Designing a minibinder against the ParE toxin

The target is the ParE toxin of a parDE type II toxin-antitoxin system from Cytophagales.

Target sequence: MDFNFELRYNPHIYLDIQKAVDFYTEETKSDQLGRRFIQHVEITLSKLNQAALNYQVRFDDVRMIPVPSFPFLVHYRVSEETNTVFVEAIFHVRENPETWQTRLKK

Starting binder: MSEEIRRQYLEEIEKFAEEAKKLPPGQRRRMEELLEEARRAYEAGDEQRLINARILAQMFRLRVVPPRQ

The predicted pose of the binder on its target:
Amino acid sequence: MDFNFELRYNPHIYLDIQKAVDFYTEETKSDQLGRRFIQHVEITLSKLNQAALNYQVRFDDVRMIPVPSFPFLVHYRVSEETNTVFVEAIFHVRENPETWQTRLKK
Amino acid sequence: MSEEIRRQYLEEIEKFAEEAKKLPPGQRRRMEELLEEARRAYEAGDEQRLINARILAQMFRLRVVPPRQ
């Protein structure tokens, strides 16, 4: 029996994505890298339906899955009771832990 | 979530689908699928599914719509 998690997105993750896209667009003067970043985020989010438990808890109940080829992590939580993945944030791997921990606190 | 915000989310995705009529059929079809999911979520009162559809539509639009005219 395959288990599929229902994903629930925190609305703020669009702002996380937009921030990264704006950064790549300004750094490269092109929208190509930002578009690739979005594509890789889409792939990463689609993996969580089936693979959410494959990544260990890192802080509190937060897990992190890397975005392939980009230095970003998708931060998420899992409720096995409701079979739900809560996608909370997308942060650069160098993001200050206090910043994302404060955002992800209850 | 207020009804005004729920309608605003749906209307936003409707605008994206209208923009997508200029895109290749596969990309247009994908945006139309997201709109249909949003409509089902809206009518069902499923706020989280509506939020999900909006984020997916925003991401897809950002990837496929040309940056300007």

All structures and effects described here come from computation, and none has been confirmed by experiment.

Q: In the first round, what is the expected effect of the binder mutations Q48E and N52E?

A: They are expected to diminish binding sharply. In the starting design, both residues sit on helix 3 and hydrogen-bond to the backbone of a target strand, Q48 at Y9 and N52 at L7 and Y9. Glutamate cannot donate hydrogen bonds, which may be why no reliable complex emerges. The starting design remains the template, the best binder so far.

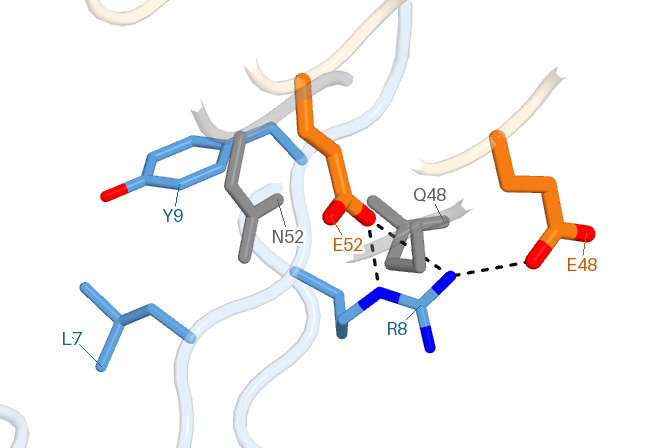
Q48E and N52E beside target L7, R8 and Y9, with old side chains gray, new ones orange and target residues blue. Only one of the repeated predictions is pictured each time, with dashes for its possible hydrogen bonds; some don't hold up in repeat predictions, and the text doesn't count them.

Q: Is binding worse or better with N52V and I55A?

A: Much worse, by prediction, with no dependable pose. Valine cannot make the side-chain hydrogen bonds of N52, and alanine probably falls short of target Y9, P11 and I13, which I55 covers from helix 3.

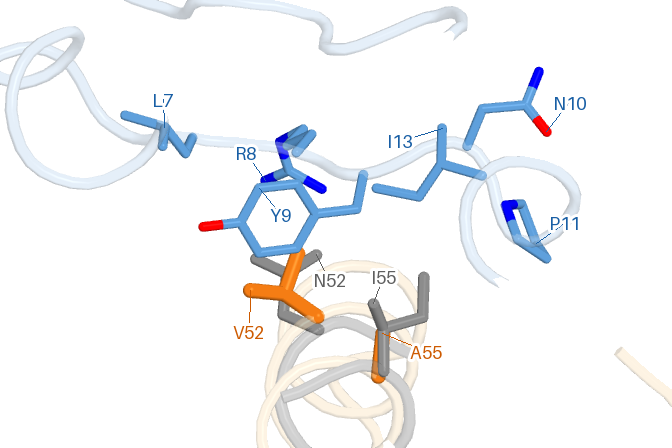
N52V and I55A, overlaid on the template's pose, near target Y9, P11 and I13.

Q: Is the pairing of I51L and N52D harmful or helpful?

A: Harmful, the prediction suggests. On helix 3, leucine loses the contact I51 makes with target P11. D52 keeps the backbone bond to target Y9 but not L7. Farther along, binder M59 and L62 give up some hydrophobic packing.

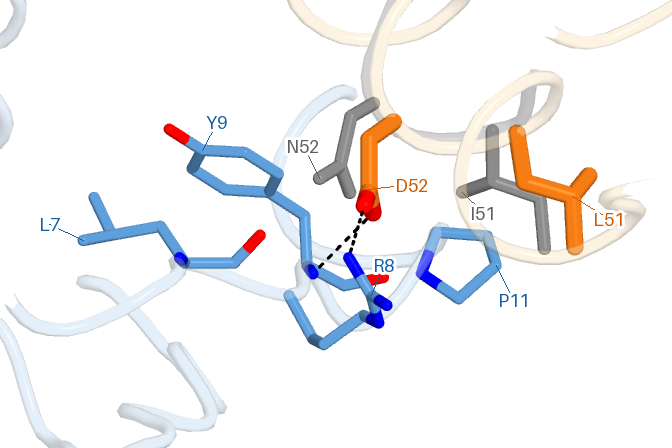
I51L and N52D with target L7, R8, Y9 and P11.

Q: Would Q48E with N52D be a gain or a loss?

A: A predicted loss. Both acids form salt bridges with target R8, but the bonds from position 48 to target Y9 and from 52 to target L7 disappear, and binder M59 leaves target I38 and V41. Charge pairing seemingly does not make up for this.

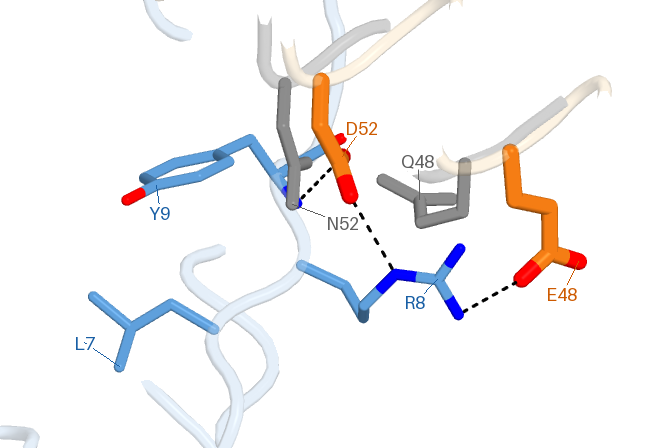
Q48E and N52D with target L7, R8 and Y9.

Q: Do Q48L and L56P confer improved recognition of the target?

A: No, predicted recognition worsens greatly, and the binder cannot be placed with confidence. Leucine removes the amide that bonds to target Y9. Proline replaces a residue resting against that same tyrosine and probably distorts helix 3.

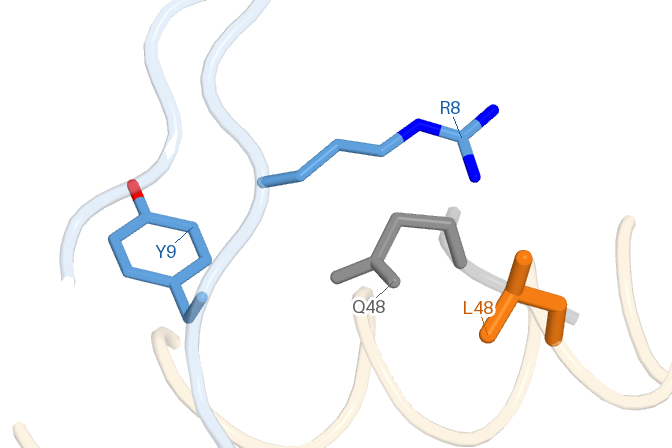
Q48L next to target R8 and Y9.

Q: What is the expected effect of Q48M and I51E?

A: They are expected to weaken binding. M48 lies against target E6 and R8 without the backbone bond, while E51 trades target P11 for a salt bridge with R8. Binder M59 and L62 again lose packing. The template is still the starting design.

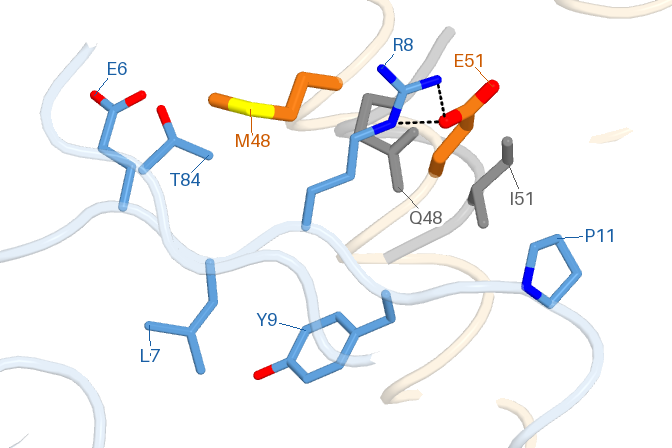
Q48M and I51E near target E6, R8, Y9 and P11.

Q: Is binding worse or better with Q58Y and M59Y?

A: Far worse in the model, which finds no convincing pose. On helix 3, Q58 touches target Y14, and M59 nestles among target I17, I38, V41, E42 and L45. A rigid ring may not fit where flexible methionine does, though either mutation could be responsible.

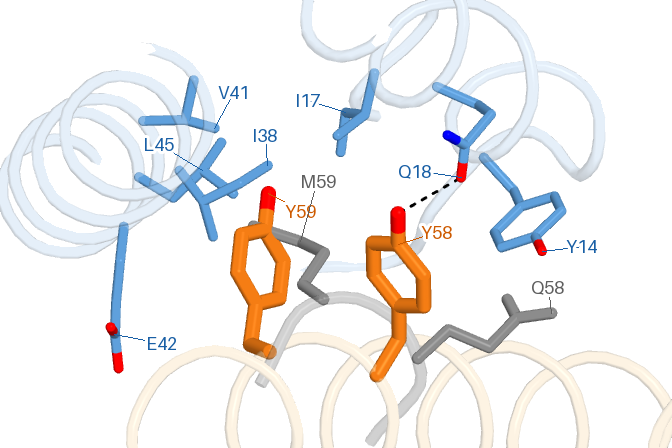
Q58Y and M59Y among target Y14, I17, I38, V41, E42 and L45.

Q: Are Q48R and L62F harmful or helpful?

A: Helpful, according to the prediction, and this variant becomes the template. Late in helix 3, F62 keeps target V21 and exchanges I38 for I17 and Q18. Binder E12, on helix 1, and R54 newly engage target Y14. These additions plausibly outweigh some lost packing and the drawbacks of R48, which drops the backbone bond and sits near the like-charged target R8.

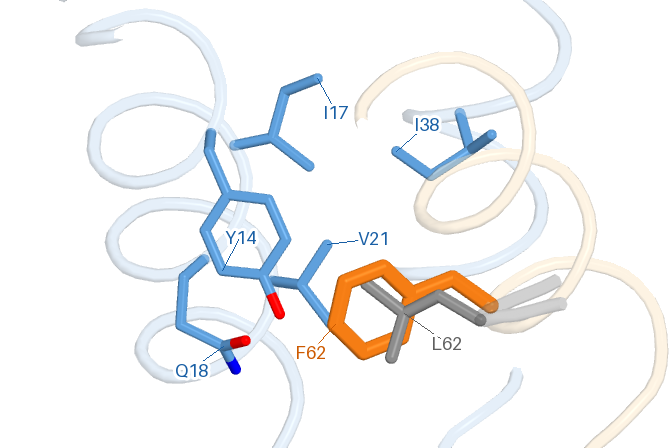
L62F with target I17, Q18, V21 and I38.

Q: Would R48Q with Q69I be a gain or a loss?

A: A predicted gain, and both are carried forward. Glutamine recovers the backbone bond to target Y9 and removes the repulsion with target R8. That is the likelier explanation, since position 69, at the tip of the binder's tail, makes no lasting contact before or after.

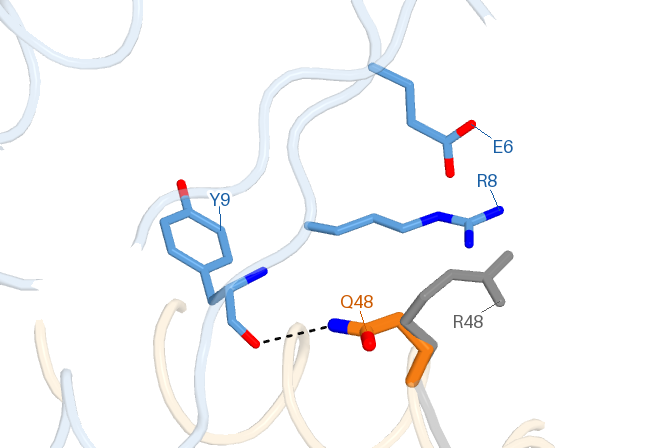
R48Q beside target E6, R8 and Y9.

Q: Do N52D and V65I confer improved recognition?

A: Yes, predicted recognition improves, and both join the template. D52 retains its bond and packing with target Y9 but loses target L7. In the tail, I65 only grazes target R35, as valine did. The contacts do not explain the gain, and N52D has already appeared in losing pairs, so its effect may depend on context.

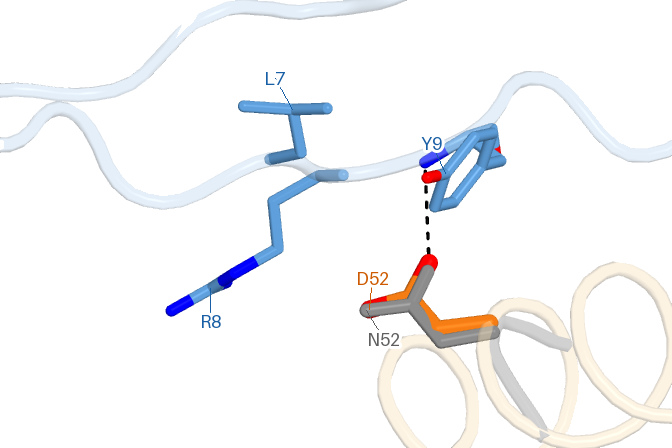
N52D with target L7, R8 and Y9.

Q: What is the expected effect of R54M and P67D?

A: They are expected to diminish binding greatly. M54, on helix 3, still touches target Y14, but D67 loses proline's contact with target D31, perhaps because the acids repel. The binder shifts, bringing its N-terminal region against target P11 and H12 while D52 loses its hold on target Y9.

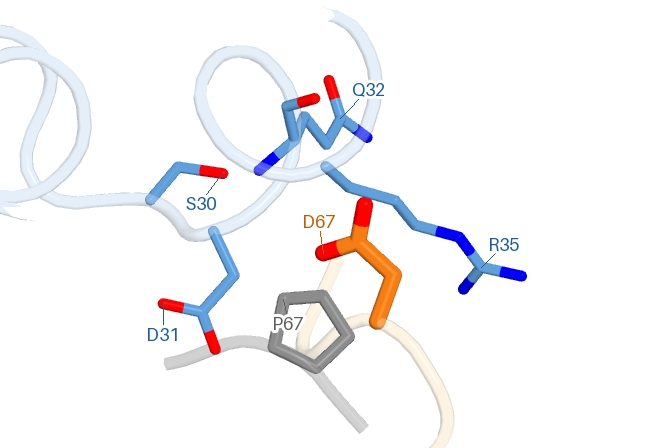
P67D near target S30, D31 and R35, with the old binder overlaid on the new pose.

Q: Is binding worse or better with E12R and I55F?

A: Worse, as modelled. F55 extends its reach to target I17 and L45, but binder Q58 and M59 respectively lose those residues, so the ring may simply displace its neighbours. R12 also forfeits glutamate's hydrogen bond and packing with target Y14.

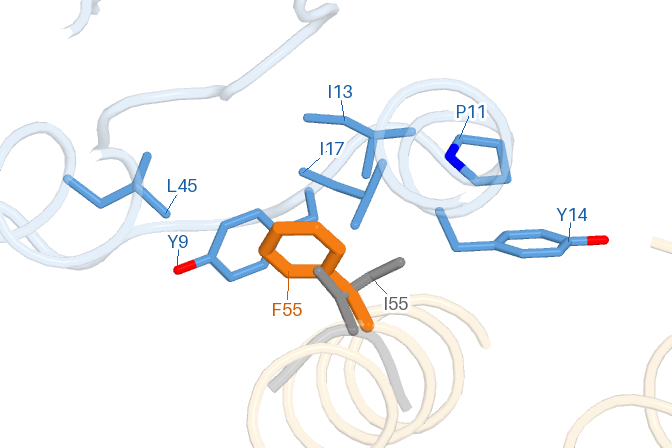
I55F among target Y9, I13, Y14, I17 and L45.

Q: Are F62L and P67V harmful or helpful?

A: Helpful, the prediction indicates, giving a new template. L62 returns to target V21 and I38. V67 lies against target D31 and adds a hydrogen bond through its backbone, which, unlike proline's, has an NH to donate. Binder I69 now settles on target K29 and S30. A better-anchored tail may be the reason, though the mutations are not tested separately.

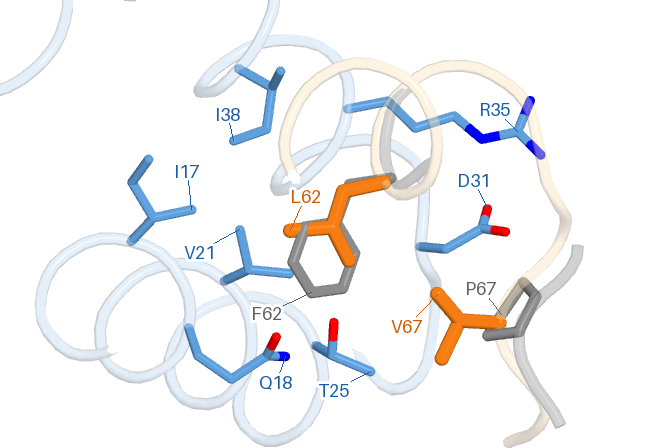
F62L and P67V with target V21, D31 and I38.

Q: Would L56M with R63P be a gain or a loss?

A: A heavy predicted loss, leaving no trustworthy pose. Methionine is a mild replacement for L56 against target Y9. Proline looks more disruptive: it may bend the end of helix 3, and it removes R63's packing on target I38 and Q39 and its salt bridge with target E42.

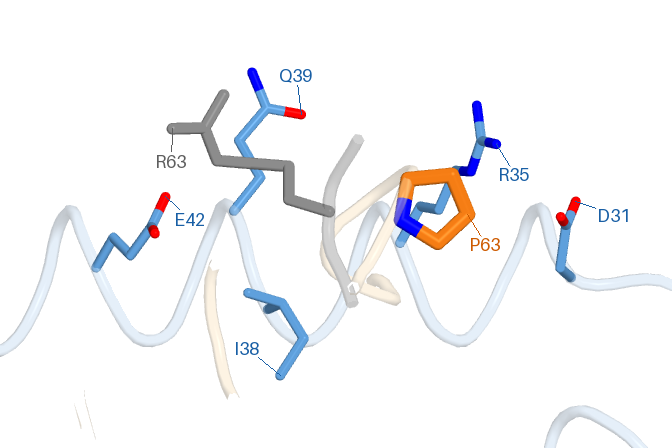
R63P, overlaid on the template's pose, near target I38, Q39 and E42.

Q: Do Q48N and I65P confer improved recognition?

A: No, predicted recognition falls steeply and the pose becomes uncertain. The shorter asparagine may not reach the backbone of target Y9. I65 only brushes target R35, but proline there could steer the tail away from its contacts.

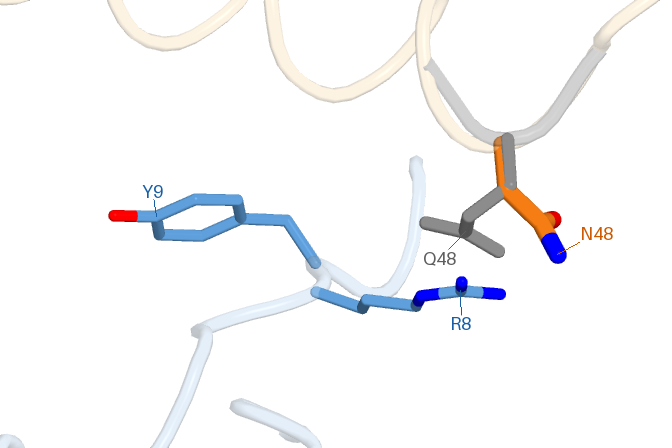
Q48N, overlaid on the template's pose, beside target R8 and Y9.

Q: What is the expected effect of D52N and I69Q?

A: They are expected to weaken binding substantially. N52 regains the backbone bond to target L7, while Q69 lets go of target K29 and S30. The loosened tail may matter, as may losing a negative charge near target R8, but this round cannot separate the two.

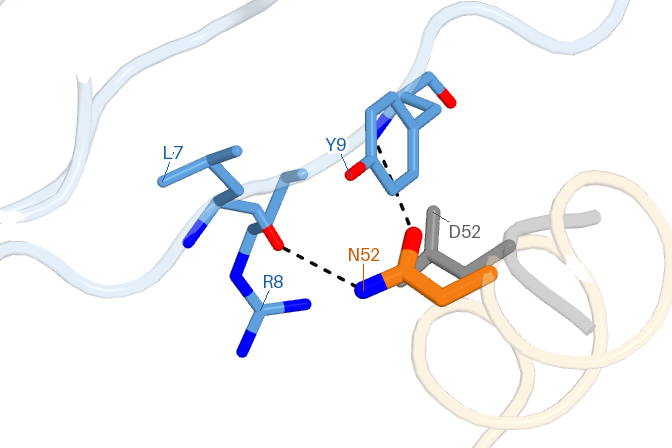
D52N with target L7, R8 and Y9.

Q: Is binding worse or better with F60V and R63L?

A: Much worse, by prediction, with no credible complex. F60 hardly meets target E42, though it may support helix 3. Leucine suits a helix but cannot replace R63's salt bridge with target E42, suggesting that the charge matters.

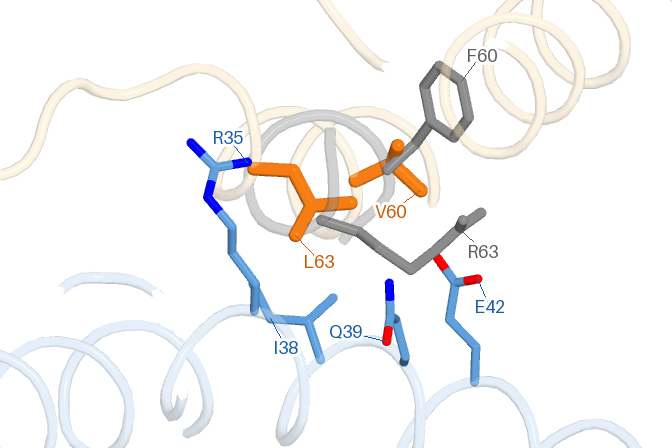
F60V and R63L near target R35, I38, Q39 and E42.

The best design overall is the template from round 13, predicted to bind far better than the start. It carries N52D, V65I, P67V and Q69I.

Final binder: MSEEIRRQYLEEIEKFAEEAKKLPPGQRRRMEELLEEARRAYEAGDEQRLIDARILAQMFRLRVIPVRI

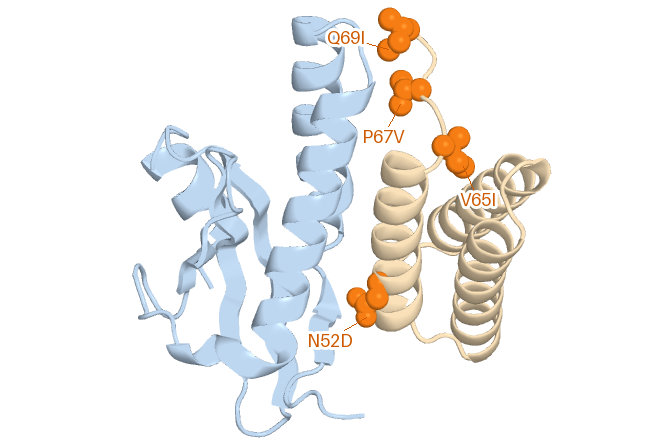
The final complex, with the target pale blue, the binder pale orange and side chains that differ from the start as orange spheres.

Since every round pairs mutations, the lessons for single positions are inferences. The predictions favor a binder whose helix 3 bonds to the backbone of target Y9 through glutamine at 48 and a short polar residue at 52, aspartate in the best design. They favor aliphatic I51, I55, L56, M59 and L62 along the target surface formed by Y9, P11, I13, I17, V21, I38 and L45, although phenylalanine is also accommodated at 62. Binder E12, R54 and Q58 surround target Y14, arginine at 63 pairs with target E42, and hydrophobic residues at 67 and 69 hold the tail against target K29, S30 and D31.

The predictions disfavor variants with proline in helix 3 or at 65, aromatic rings at 55, 58 or 59, an acid at 67, or no arginine at 63. They also disfavor trading backbone bonds and hydrophobic packing for salt bridges to target R8.